Target, the preli-like protein from Caligidae: MAKYCETTHEHPFPWTHLAESLFRRYPNPFATHVLSEDTLYREVLPDGRLYSRRFLTKTNKLPKWGEKVLVNVRKYVPLIEESTIDPKTKQIITYTRNVGLNTFMYAVEKVKYIPKGSETCLAFREAWIESSFYGFRSAIKNYGLKRFKQNCLKATEGFNYVLKMRANLREIGDRMKAGVAVNTNE

Starting binder, a 63-residue minibinder: MKLIDEMYRIQYKVLARYSPKKVKKKSKKIYKIFLNVLRERGDMSDEEVLVRFFLRLWDFMDE

Predicted structure:
């Protein structure tokens, strides 16, 4: 049976800013384990949501005992992230799953971002962790839950870092646009 | 070049949800939104620009 965990976090930025920054969450100093990201597919769905499918590569972090039971473990774990940005309901939803190391541990993470007023968003994070690795299922699932909880804090801190940096860049851009408009009015 | 193609693709799909009359009436501002997002890009990635355009276009069409 899959183990389940959920957490809630806040981001002190408007929802629109989160949406615009979503695909620039990496790199950041808190999520150094994310090595690459590529968008595979993007489409505006019939209901108006923006759908994106992205491929990520992360460093493979196994517990020490897991390294001894798995032979020829790859250095990197590939993942698929699917997301929707819904401007009608002001929801961002991501689903991320590992597509490598599935026989050891299979994890699905869902994150939902919604507004909490005009300047803050809530992030609801859920995870389902399963293993069919005989003899170690419970230990693997417990390890996965521990990693998920630790990574939620790092993910929240990392995204807040990026949101702050991208807010500063938008402020600089707005000043340049205002300056150009002033020049053209003279 | 890939960014411009993606922006047109997003524009086509968003505008297809609205009547041709409404699209034609709003066409000047739609073009302005398209250009403004590119002009204010700065250090934004292609994906950041695409989402900003998507959201602004949606907001304008729903006014």
């Amino acid at each position: 049976m899959a183990k389940y965990c959920e957490t809630t976090h806040e981001h002190p930025f408007p929802w629109t800013h989160l949406a615009e920054s979503l695909f620039r969450r990496y790199p950041n100093p808190f999520a150094t384990h994310v090595l690459s990201e590529d968008t595979l597919y993007r489409e505006v769905l019939p209901d108006g949501r923006l759908y994106s499918r992205r491929f990520l590569t992360k460093t493979n972090k196994l517990p020490k005992w897991g390294e001894k039971v798995l032979v020829n473990v790859r250095k990197y774990v590939p993942l698929i992230e699917e997301s929707t940005i819904d401007p009608k309901t002001k929801q961002i939803i991501t689903y991320t799953r590992n597509v490598g190391l599935n026989t050891f541990m299979y994890a699905v993470e869902k994150v939902k971002y919604i507004p909490k007023g005009s300047e803050t968003c809530l992030a609801f994070r859920e995870a389902w962790i399963e293993s069919s690795f005989y003899g170690f299922r419970s230990a693997i699932k417990n390890y996965g839950l521990k990693r998920f909880k630790q990574n939620c804090l790092k993910a929240t801190e990392g995204f807040n870092y990026v949101l702050k940096m991208r807010a500063n860049l938008r402020e600089i851009g707005d000043r340049m646009k205002a300056g150009v408009a002033v020049n053209t009015n003279e | 070049m890939k960014l411009i193609d993606e922006m047109y693709r997003i524009q086509y799909k968003v505008l297809a949800r609205y009547s041709p009359k409404k699209v034609k009436k709003k066409s000047k501002k739609i073009y302005k939104i398209f250009l403004n997002v590119l002009r204010e890009r700065g250090d934004m990635s292609d994906e950041e620009v695409l989402v900003r355009f998507f959201l602004r276009l949606w907001d304008f069409m729903d006014e």

The site spanned a helical stretch of the target from Trp15 to Ser21, the loop residues Phe23 and Arg24, and strands bearing Thr39, Arg42, Val44, Leu50, Arg54 and Ile85, with Pro87 nearby and Arg166 on another helix. The binder met it mainly through its third helix, while its first helix lay against target Val44. All structures and binding changes described here were computed, and none was observed experimentally.

The first design, Glu48His, was predicted to diminish binding sharply. In the binder's third helix, Glu48 had rested against target Arg24 and formed a salt bridge with Arg166. Histidine kept neither contact and lay against target Glu20, and the neighbouring binder loop lost its hydrogen bond to Arg166. A largely neutral ring was probably a poor substitute for an acid between two arginines.

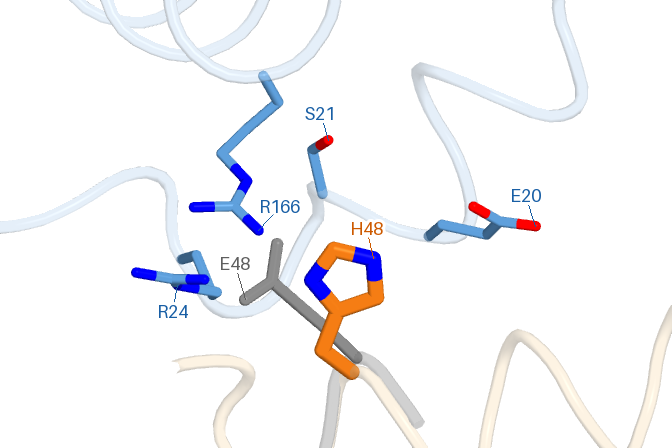
Glu48His with target Glu20, Ser21, Arg24 and Arg166, showing the old side chain in gray, the new one in orange and target residues in blue. In every panel, a dashed line is a polar contact in that particular model; the text counts only contacts that most of the models share.

Val51Ala was expected to be a far weaker binder. The valine, one turn further along the helix, had nestled among target Ala19, Glu20, Phe23 and Ile85. The variant could not be placed reliably on the target, but a lone methyl group presumably left this mostly nonpolar hollow underfilled.

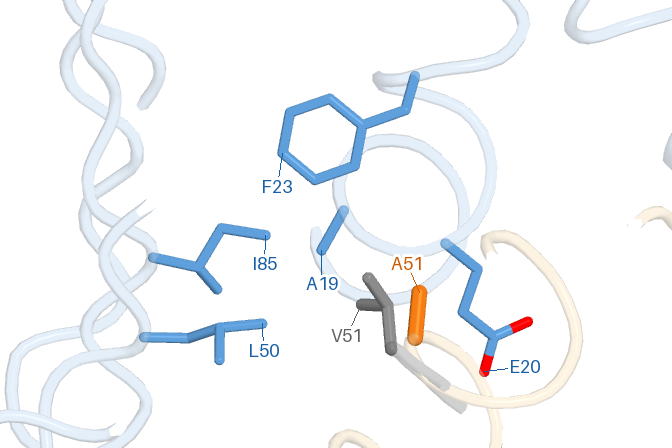
Val51Ala, laid onto the earlier design's pose, with target Ala19, Glu20, Phe23, Leu50 and Ile85.

Replacing Trp58 with aspartate (Trp58Asp) was predicted to hurt greatly. Near the end of the third helix, the indole had covered target Gly48 and Pro87. No dependable binding geometry emerged for the variant. A small, charged group would be ill suited to a surface that offered mainly backbone and a proline ring.

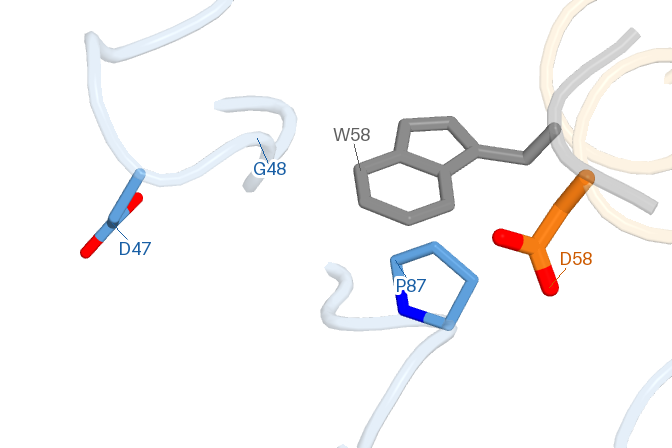
Trp58Asp with target Asp47, Gly48 and Pro87.

With Glu47Asp, the binder was predicted to bind more tightly, and this design became the running best. Early in the third helix, aspartate preserved the glutamate's salt bridges to target Arg42 and Arg54, its hydrogen bond to Thr39 and its contact with Phe23. Binder Leu50 now lay against Arg42 in its place, and binder Asp43 traded a backbone hydrogen bond to Arg166 for a salt bridge. The shorter acid may have held the same polar network with less flexibility to give up.

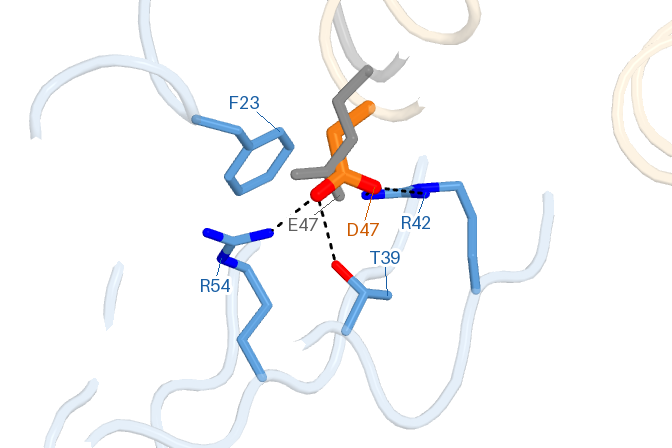
Glu47Asp with target Phe23, Thr39, Arg42 and Arg54.

Tyr31Lys was predicted to boost binding and was carried forward. Neither residue at this second-helix position touched the target consistently, so the contacts did not explain the gain.

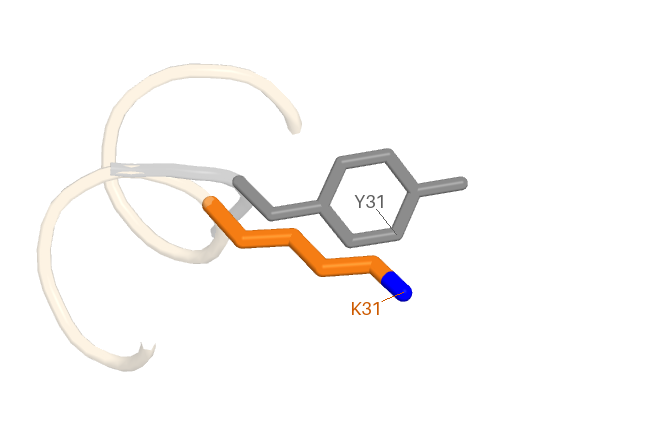
Tyr31Lys, with no target residue close enough to be drawn.

The combination Met44Tyr/Asp47Glu/Leu50Phe was expected to hurt substantially. In the binder's loop, Met44 had only grazed target Arg166, whereas tyrosine lay along Arg166, Leu169 and Arg170 and made hydrogen bonds to the backbone of both arginines. Phe50 added contact with target Leu50, and Glu47 kept the aspartate's partners, but binder Asp43 lost its salt bridge. Undoing the earlier shortening at position 47 may have contributed, although no replacement could be singled out. The added contacts did not amount to a better design.

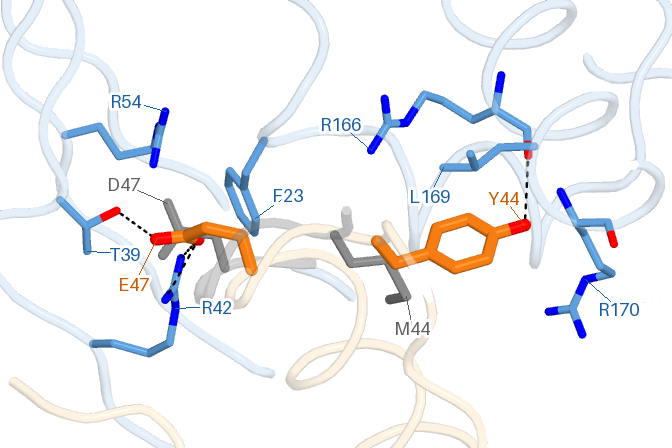
Asp47Glu and Met44Tyr with target Phe23, Thr39, Arg42, Arg54, Arg166, Leu169 and Arg170.

Lys13Arg/Asp47Thr/Leu55Ser was predicted to bind much more weakly. In the running best, binder Lys13 leaned on target Val44 from the first helix, and Leu55 met Trp15 from the third. The variant's placement was uncertain. Threonine could not supply the charge for the salt bridges at position 47, and serine offered little nonpolar surface to Trp15, so either might have been costly.

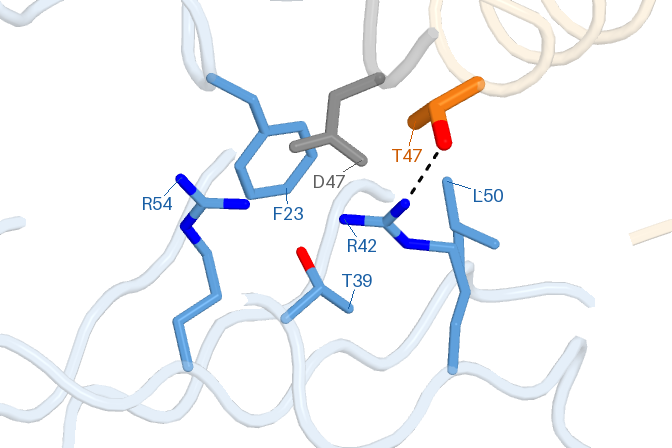
Asp47Thr with target Phe23, Thr39, Arg42, Leu50 and Arg54.

Asp47Val/Glu48Tyr/Leu55Tyr was likewise expected to be a far weaker binder, again with no trustworthy complex to inspect. It removed both acids that had paired with target Arg42, Arg54 and Arg166, and put a larger ring where leucine had met Trp15. The lost charges were a plausible cause, leaving the effect of Tyr55 unresolved.

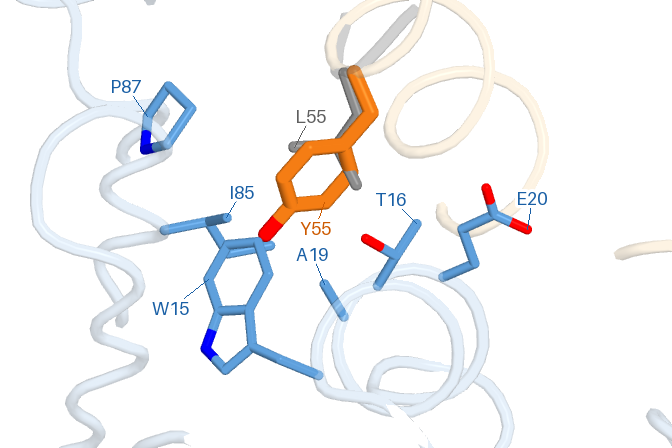
Leu55Tyr, laid onto the earlier design's pose, with target Trp15, Thr16, Ala19, Glu20, Ile85 and Pro87.

On its own, Asp47Met was predicted to diminish binding greatly. Methionine lay against target Phe23 and Arg42 but gave up both salt bridges and the hydrogen bond to Thr39. A new salt bridge from binder Glu6 to Arg42 did not compensate. This isolated replacement suggested that the position needed a carboxylate, and that simply filling the space was insufficient.

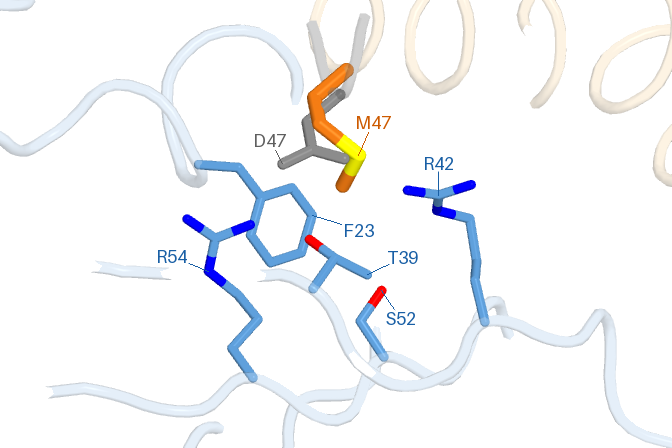
Asp47Met with target Phe23, Thr39, Arg42, Ser52 and Arg54.

For Arg9Glu/Asp43Phe/Arg52Thr, the prediction was much weaker binding. Binder Arg9, in the first helix, had made a hydrogen bond to the backbone of target Arg42. Asp43 had paired with target Arg166, and third-helix Arg52 with target Glu20. None of the new side chains could reproduce those interactions, but with no reliable pose the loss could not be assigned to any one of them.

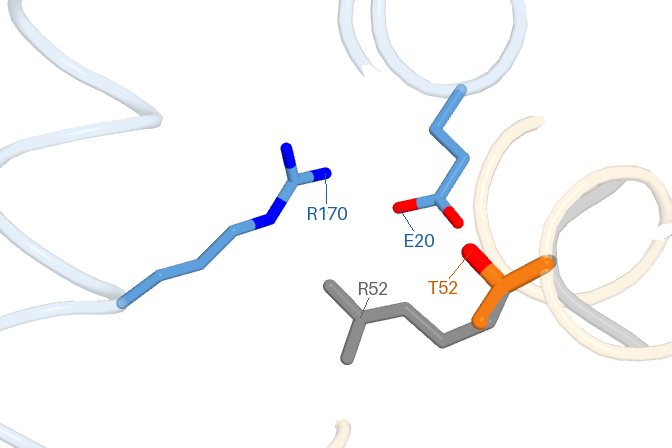
Arg52Thr, laid onto the earlier design's pose, with target Glu20 and Arg170.

Arg9Lys/Ser45Thr/Leu50Ala was expected to help, and it became the running best. Lys9 dropped the backbone hydrogen bond to target Arg42, Ala50 only brushed that arginine, and Thr45 in the binder's loop came lightly against target Arg24. Meanwhile, binder Glu6 formed a salt bridge with Arg42. Reduced bulk around the arginine may have favored this pairing, though the gain belonged to the three replacements together.

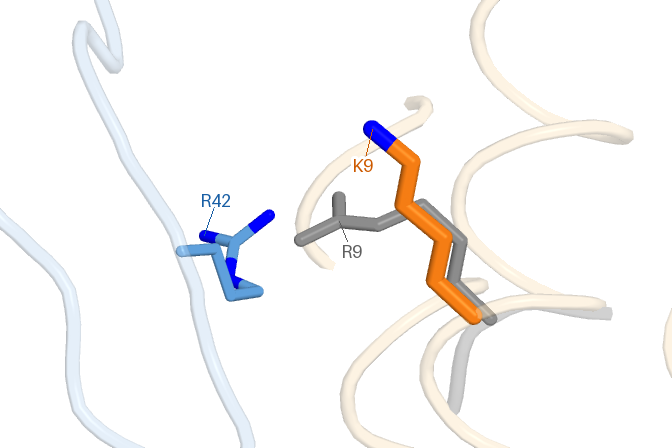
Arg9Lys with target Arg42.

Tyr12Lys/Leu35Val/Asp62Asn was predicted to bind more tightly and was also kept. These positions, one in each binder helix, had no lasting contact with the target before or after. Binder Trp58 even lost its contact with target Gly48, so the interface offered no evident explanation.

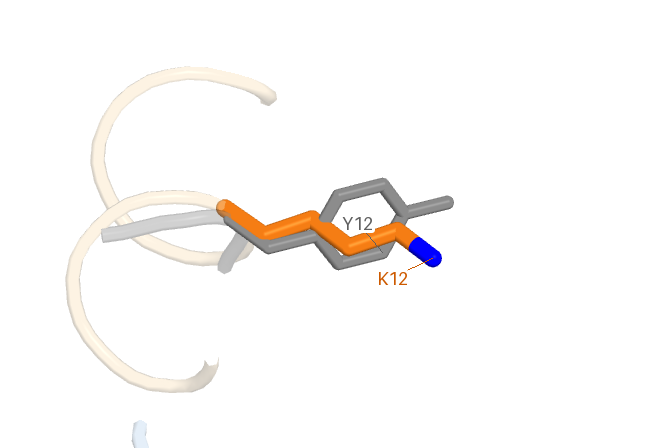
Tyr12Lys, with no target residue close enough to be drawn.

The design Lys9Tyr/Thr45Trp/Glu48Leu was expected to be a weaker binder. Tyr9 reached target Glu43 and made a hydrogen bond to the Val44 backbone, Trp45 lay against Arg24 and Pro27, and Leu48 touched Phe23, Arg24 and Arg166. However, the salt bridge from position 48 disappeared, binder Ile10 and Val14 left Val44, and binder Arg52 now sat near the like-charged Arg166. The result was consistent with a preference for an acid at 48, though the first helix's lost contacts could also have mattered.

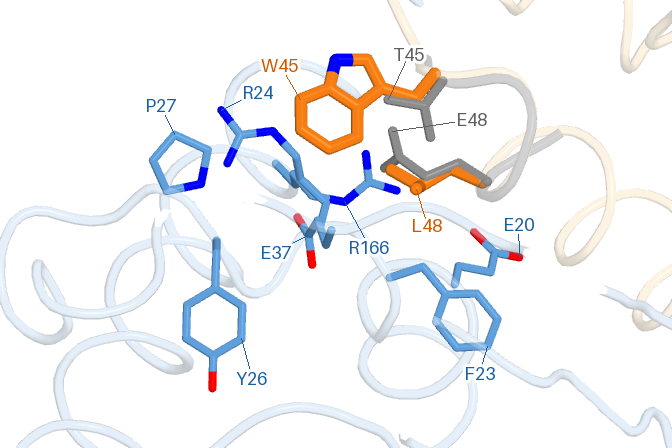
Glu48Leu and Thr45Trp with target Glu20, Phe23, Arg24, Tyr26, Pro27, Glu37 and Arg166.

Glu6Arg was predicted to diminish binding. The first-helix glutamate had rested against target Arg42 and formed a salt bridge with it, whereas arginine put a second positive charge beside it. Exchanging attraction for repulsion was the likely cause.

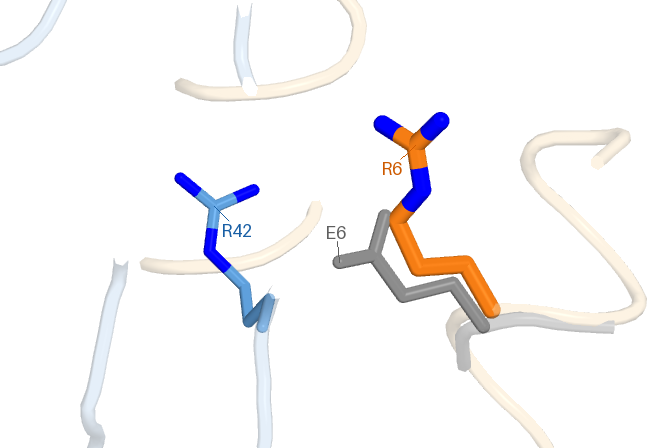
Glu6Arg with target Arg42.

Arg52Tyr was predicted to leave binding about unchanged and was not adopted. Tyrosine stayed against target Glu20, losing the salt bridge but also removing a positive charge near target Arg170. Binder Ala50 and Val51 gained contacts with target Arg42 and Leu50, respectively. These effects may have roughly cancelled.

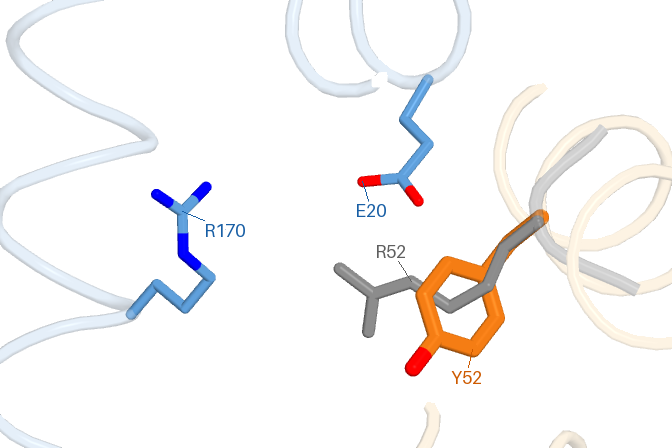
Arg52Tyr with target Glu20 and Arg170.

Asp43Pro/Val51Met/Phe54Tyr was expected to hurt. Pro43 settled against target Leu169, which the aspartate had only skimmed, and Met51 added target Leu50 to the valine's partners. In the third helix, Tyr54 kept the phenylalanine's contacts with target Val44, Leu50 and Pro87 and added hydrogen bonds to the backbone of Gly48 and Leu50. Binder Glu6 no longer lay against Arg42, but the contacts otherwise gave little reason for the decline. Crowding or a stiffer loop were possible, unseparated causes.

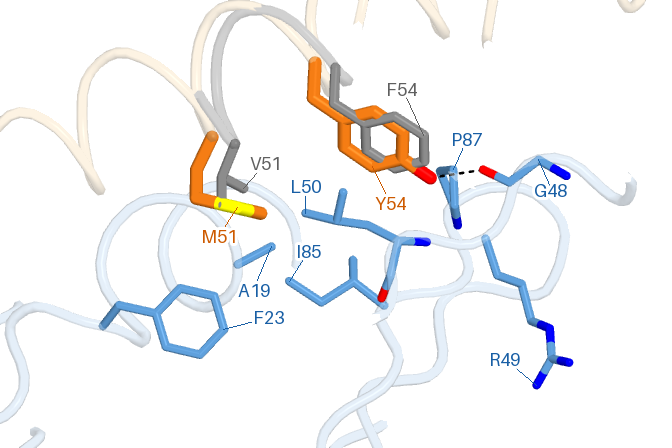
Phe54Tyr and Val51Met with target Ala19, Phe23, Gly48, Arg49, Leu50, Ile85 and Pro87.

The best design overall carried Arg9Lys/Tyr12Lys/Tyr31Lys/Leu35Val/Ser45Thr/Glu47Asp/Leu50Ala/Asp62Asn. It was predicted to bind far more tightly than the starting binder, and its interface was modelled with confidence.

Final binder: MKLIDEMYKIQKKVLARYSPKKVKKKSKKIKKIFVNVLRERGDMTDDEVAVRFFLRLWDFMNE

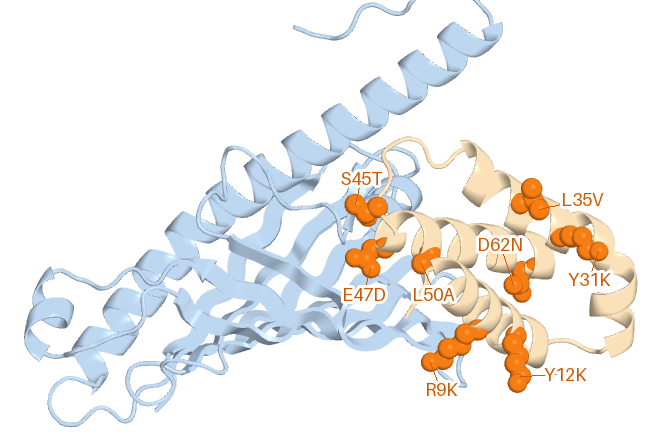
The whole final complex, with the target in pale blue, the binder in pale orange and side chains that differ from the start as orange spheres.

The predictions favored acids facing this target's arginines: aspartate over glutamate at binder position 47 for Arg42, Arg54 and Thr39, glutamate at 48 for Arg166, and glutamate at 6 for Arg42. They also favored nonpolar cover, with valine at 51 against target Phe23 and Ile85 and tryptophan at 58 over Pro87. Binder Phe54 and Leu55 completed that face, and Ile10, Lys13, Val14 and Arg17 held the target's Val44 to Gly48 stretch, although none of these was varied alone. Position 52 accepted either arginine or tyrosine. The replacements to avoid, by these predictions, were those that neutralized 47 or 48, made 6 positive, shrank 51 or put a small acid at 58. Combinations that added bulk at the interface made new contacts, yet were expected to bind more weakly.